# Side-chain swaps in a minibinder against a DUF559 protein

The target was a DUF559 domain-containing protein from an unclassified Frigoribacterium.

Target sequence: MLRDRSRLGGCDRVMVTPSTAAAQSLLHPPGDLALSIAVVDSALRLRPEDRPRLTDVARLLRPGRARELLRLVDARAESGTESVVRVRLREAGVRADVQVWVSGRYRVDLLVDGWLVIECTSWEFHASPQQYADDRRRTVALTTAGYVVLEVTYRQVFEEWETVLAAVRHLLATARPRRMPR

Starting binder sequence: GREKIFEKMKRIAELFKEYSPEEIREKGEEIQREVSELLRRGEITYEEFKKIADKLMFIYMLAEVSEGLSEEEKDEIRDRLIDLLEELWDEIDR

In silico complex, binder last:
């Protein structure tokens, strides 16, 4: 509903943006909160200059709820699937850090509790046999360093979330390493 | 190769209001299969592969959250999405 209109020409990209439309969706229940946050994360990753407008829109709507929901935004996520996992875990009481460098060499999609790595694919297809082998070498290296690695596809996240959440909860309950990995 | 992928992504954006979110997801999967083949043949880099995949996911998620918006709001989102895709295509096609 709220729109920032520029005067004339040359400003089309700042009048109504995907980030401001996504912010409005956060305030029109019932919406999928994780999905709305994922759109905002992605839009801010693509256009960081939109952040002040997003803040203004949120302030005009429901200040307390909007401010709390905006704290869920994290544009460091590199895919929408990562954002959805992060927010849905948070709704279930599980905090995950995104895009964490571990062992000085690997940047993992999500890290829970300092030891549980969750790797997301945006699509179920591996890009090539070489990329598949590289992914397996990465998993072996993380496992050798002491991490527990859970790999999930976008389809599992969007269509089978309860299965993903159950796996995360199971690992948190049963698989904590005796020494934290580094 | 690349030019055909961009035209398909742009087509999805142009028909943003006519496709259901599920249809957009399915077309994104079709495109991603083609992009994977280009990568296997060495016609695009892995970085380009990931950028295309992220944009397809963004289009899908945007369609999902837009379902409750007015037709006027959807028109504006479609126009901005098309502008965004054209900008990002220039980055890929350099």

All structures and binding effects described here were computed, and none was measured.

## The aromatic patch and the V16 loop

The first design made Q32→E in binder helix 2, where glutamine had rested against target W123. It was predicted to underperform the template, meaning the best design so far, here the starting binder. No reliable bound structure emerged, but a carboxylate may have been costly to strip of water beside the tryptophan ring.

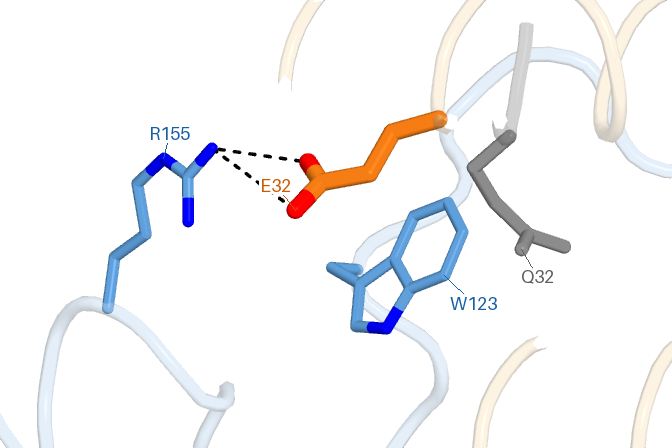
Q32→E beside target W123 and R155, with the old side chain gray, the new one orange and target residues blue. Dashes in these pictures mark polar contacts in a single prediction; the text counts only contacts that most of the models share.

The swap E76→W replaced a helix 4 glutamate that lay against target V16. The modelled grip was far looser than the template's. The binder could not be placed with confidence, so crowding by the bulky indole remained only a possible cause.

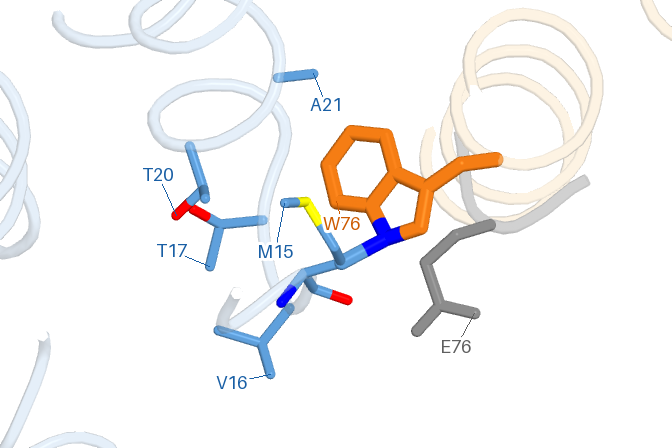
E76→W near target M15, V16, T17 and A21.

In M57→D + E73→F, the helix 3 methionine had contacted target W123, Y154 and F158, while the helix 4 glutamate had grazed target M1, R3 and Q24. Binding was expected to decrease sharply, and no dependable complex was obtained. Burying an aspartate among aromatic rings was a plausible penalty, although neither swap was tested alone.

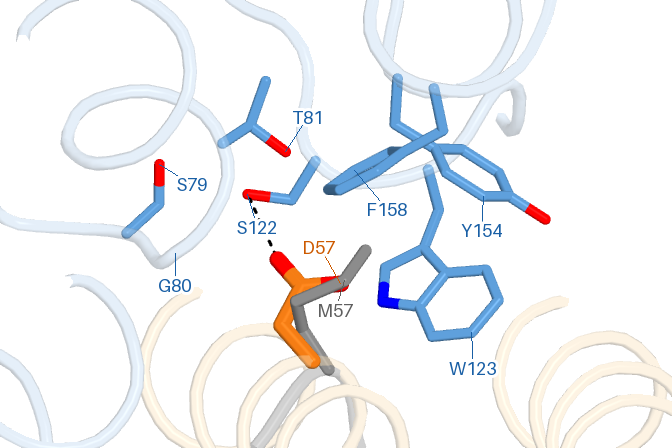
M57→D among target W123, Y154 and F158.

Q32→M returned to the glutamine lying on target W123. Predicted affinity increased greatly, and this design became the template. Methionine kept the W123 contact, while binder M61, L69 and E76 gained target V39, H28 and M15, respectively, and some other packing was lost. Together with the glutamate result, this suggested that the ring preferred a flexible, nonpolar neighbour.

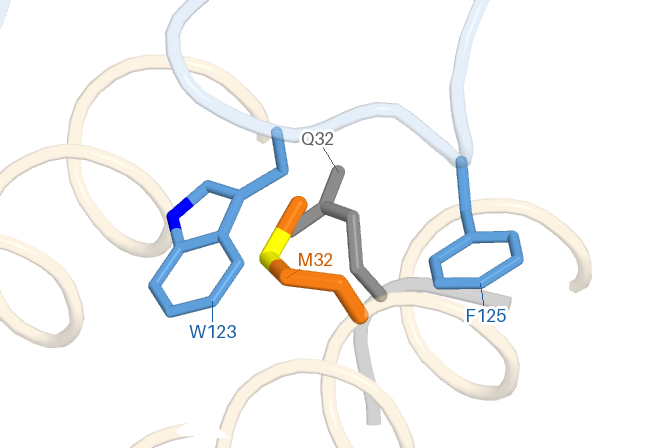
Q32→M beside target W123 and F125.

M57→I placed a branched side chain where methionine had touched target W123, Y154 and F158. It left a weaker predicted binder. Isoleucine retained Y154 and F158 but lost W123, the binder shifted, and binder A53 lost its backbone hydrogen bond to W123. Hydrophobicity alone seemed insufficient: like aspartate, isoleucine probably lacked the necessary reach.

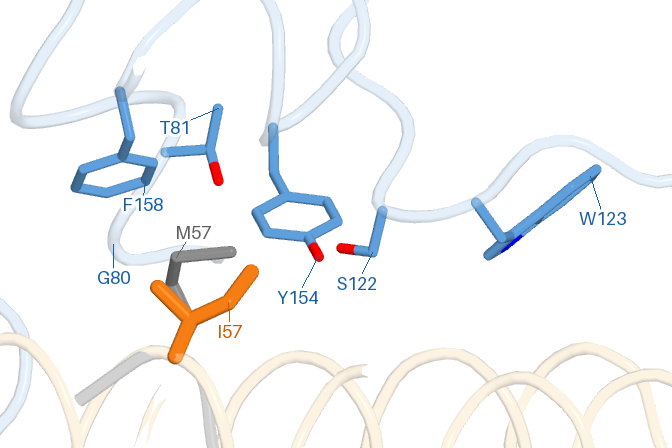
M57→I among target G80, W123, Y154 and F158.

## The charged margins

E87→D shortened a helix 4 side chain that formed a salt bridge with target R47. Predicted affinity went down. Aspartate kept the bridge, but binder L84 and L88 lost their packing against target R47 and L46, respectively. The shorter acid may have preserved the ion pair at its neighbours' expense.

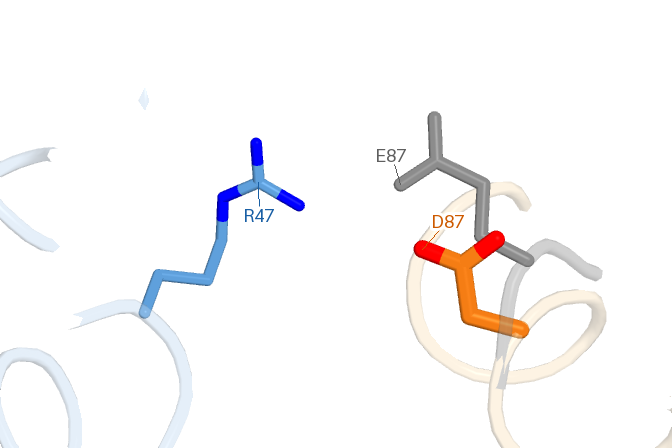
E87→D beside target R47, with the earlier binder superimposed on the new pose.

E29→L removed a helix 2 glutamate that lay on target W123, hydrogen-bonded to Y154 and formed a salt bridge with R155. The design was computed to underperform the template. Leucine kept only the W123 contact, suggesting that nonpolar packing could not make up for the lost polar interactions.

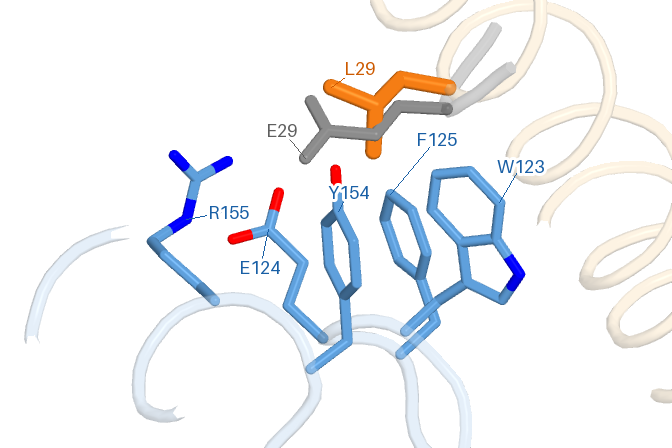
E29→L near target W123, Y154 and R155.

E29→R + E73→K reversed the charge of that same glutamate and of another that skimmed target H28. The predicted grip was much looser than the template's. The binder shifted, and R29 paired with target E124 and E159 but sat near the positive R155, while binder K73 only brushed target Q24. Repulsion from R155 may have contributed, though the swap at 73 could also have been responsible.

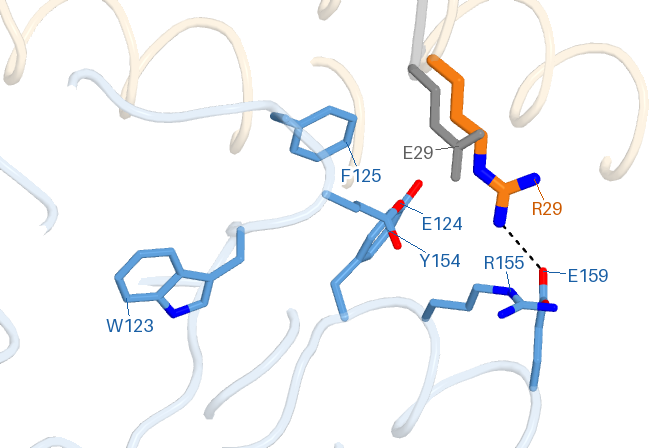
E29→R among target E124, Y154, R155 and E159.

## The hydrophobic centre and the helix 4 flank

F58→M + L62→A trimmed helix 3, where phenylalanine had nestled against target V39, S42, A43 and L46, and leucine had just reached V39. Binding was expected to fall steeply relative to the template. No trustworthy placement was found. The smaller side chains probably covered this helical face poorly, but their separate effects were unknown.

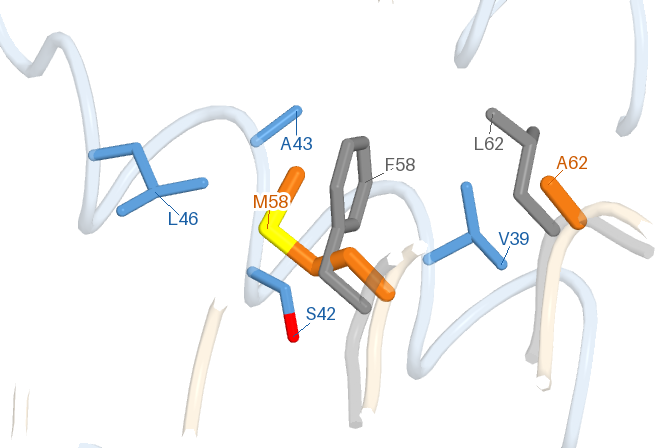
F58→M + L62→A near target V39, S42, A43 and L46, with the variant superimposed on the earlier pose.

E73→Q neutralised the binder glutamate that lightly touched target H28. Computed affinity decreased greatly. Glutamine made a hydrogen bond to target Q24, while binder E76 and L88 lost contact with target M15 and L46, respectively. These modest changes did not explain so large a loss, which raised the possibility that position 73 had also contributed in the earlier paired swaps.

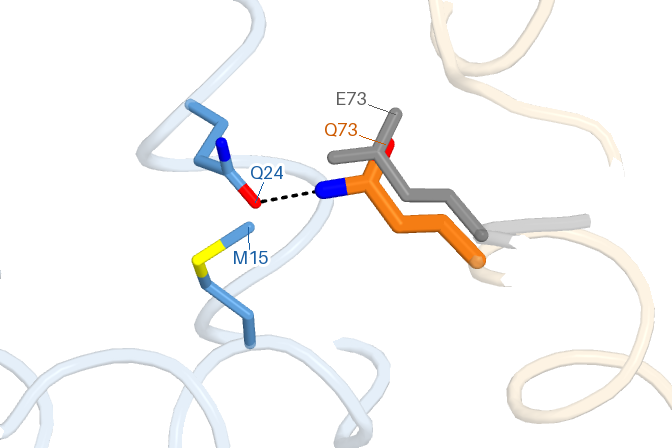
E73→Q near target M15 and Q24, with the earlier binder superimposed on the new pose.

E76→D shortened the binder glutamate that now rested on target M15. It left a binder predicted to be about as good, and the template was retained. Aspartate touched target M15 and V16, formed a salt bridge with R13 and hydrogen-bonded to the V16 backbone. Lost packing elsewhere, including binder R80 on target V16 and binder L84 on target P18, may have offset these additions.

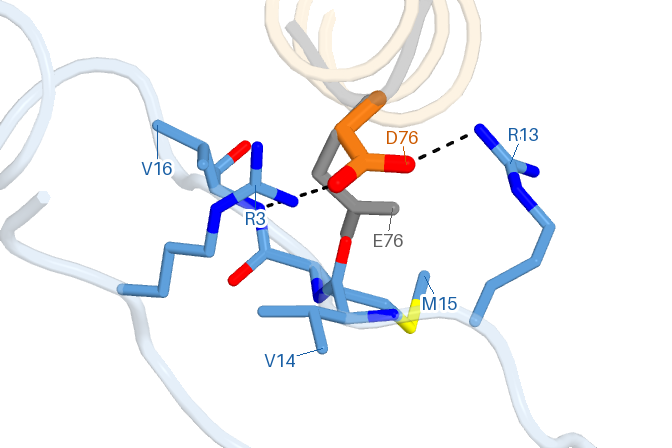
E76→D near target R13, M15 and V16, with the earlier binder superimposed on the new pose.

M57→F + E76→K changed both the methionine among target W123, Y154 and F158 and the glutamate on target M15. Predicted affinity went far down. Phenylalanine kept the aromatic partners and added target G80, and lysine lay against target V16, but binder M61 lost target V39 and F158. The rigid ring might have displaced M61, or lysine might have been unwelcome near target R13; the design did not distinguish these explanations.

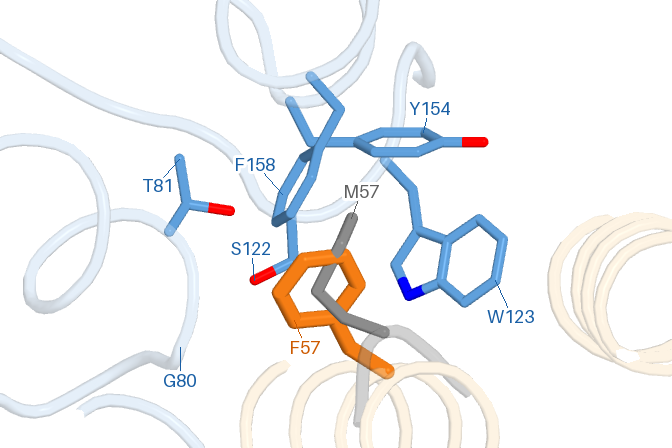
M57→F among target G80, W123, Y154 and F158.

## Along helix 3

F49→M + L69→S altered a helix 3 phenylalanine that grazed target F125 and a loop leucine that contacted target H28. The design was predicted to underperform the template. Methionine settled against F125, whereas serine found no stable partner. Losing the leucine contact may have outweighed that gain, although either swap could have affected the binder's own fold.

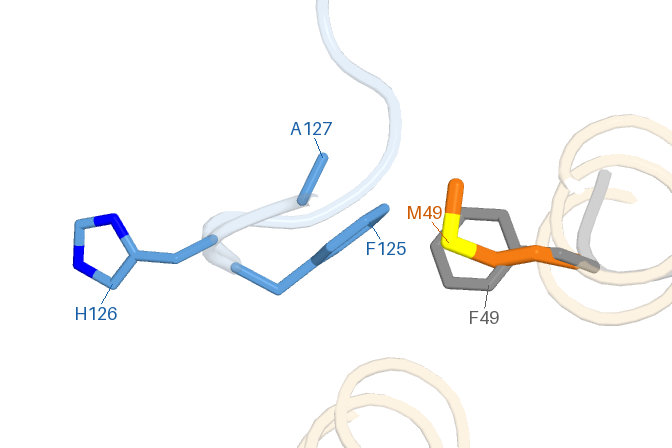
F49→M beside target F125, H126 and A127.

E64→M replaced a helix 3 glutamate lying against target L35. The modelled grip was tighter, and the swap joined Q32→M in the template. Methionine kept L35 and also reached target F158, probably suiting this nonpolar surface better than a charge had. The gain came despite lost salt bridges from binder R25 and E29 to target E159 and R155, respectively.

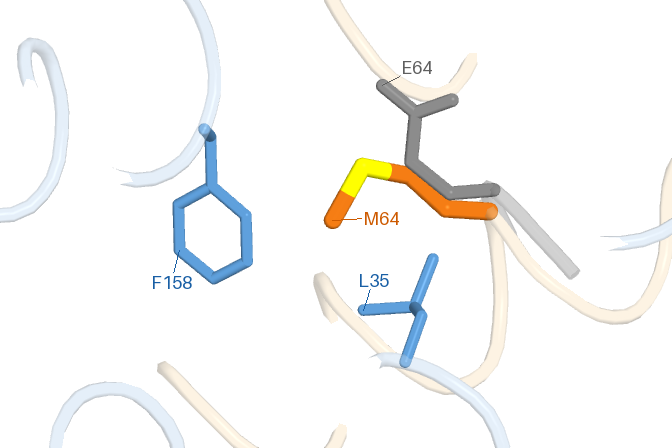
E64→M beside target L35 and F158.

A53→G + K55→R changed an alanine whose backbone hydrogen-bonded to target W123 and a lysine that scarcely reached target L46. Binding was expected to increase relative to the template, and both swaps were kept. Glycine preserved the hydrogen bond, while arginine lay more fully against L46. Either that packing or extra room beside W123 could have helped, and neither swap was isolated.

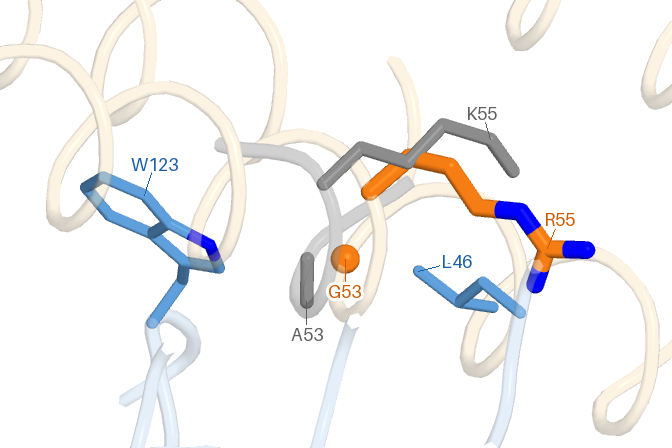
A53→G + K55→R with target W123 and L46.

## The interface as a whole

The best design carried Q32→M + A53→G + K55→R + E64→M. It was predicted to bind far better than the starting binder, with a confidently modelled interface.

Final binder sequence: GREKIFEKMKRIAELFKEYSPEEIREKGEEIMREVSELLRRGEITYEEFKKIGDRLMFIYMLAMVSEGLSEEEKDEIRDRLIDLLEELWDEIDR

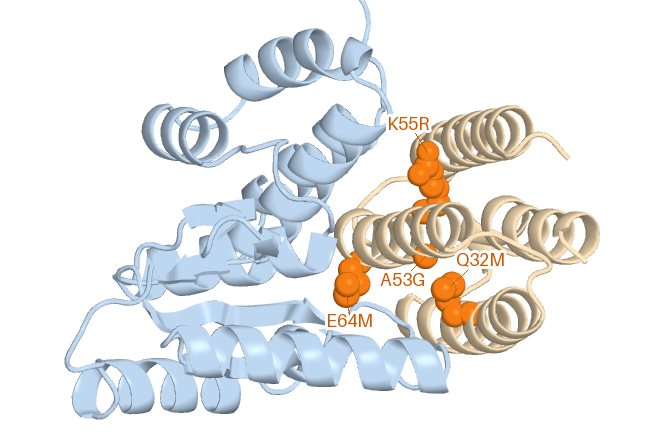
The final complex, with the target pale blue, the binder pale orange and side chains differing from the start as orange spheres.

The predictions favoured flexible, nonpolar side chains against the target's hydrophobic surfaces: methionine at binder position 32 on W123, at 57 among W123, Y154 and F158, and at 64 on L35. Binder F58, M61, L62 and V65 covered the adjoining helical face around target P18, L35 and V39. Glycine at binder position 53 and arginine at 55 were favoured as a pair.

At the margins, the predictions favoured glutamate at binder position 29 for hydrogen bonding to target Y154, at 87 for reaching target R47, and at 73 for reasons that remained unclear. Either acid served at 76. They argued against an acid at 32, isoleucine at 57 and tryptophan at 76. On the weaker evidence of paired swaps, they also discouraged aspartate or phenylalanine at 57, positive charge at 29, 73 or 76, smaller side chains at 58 and 62, and F49→M + L69→S.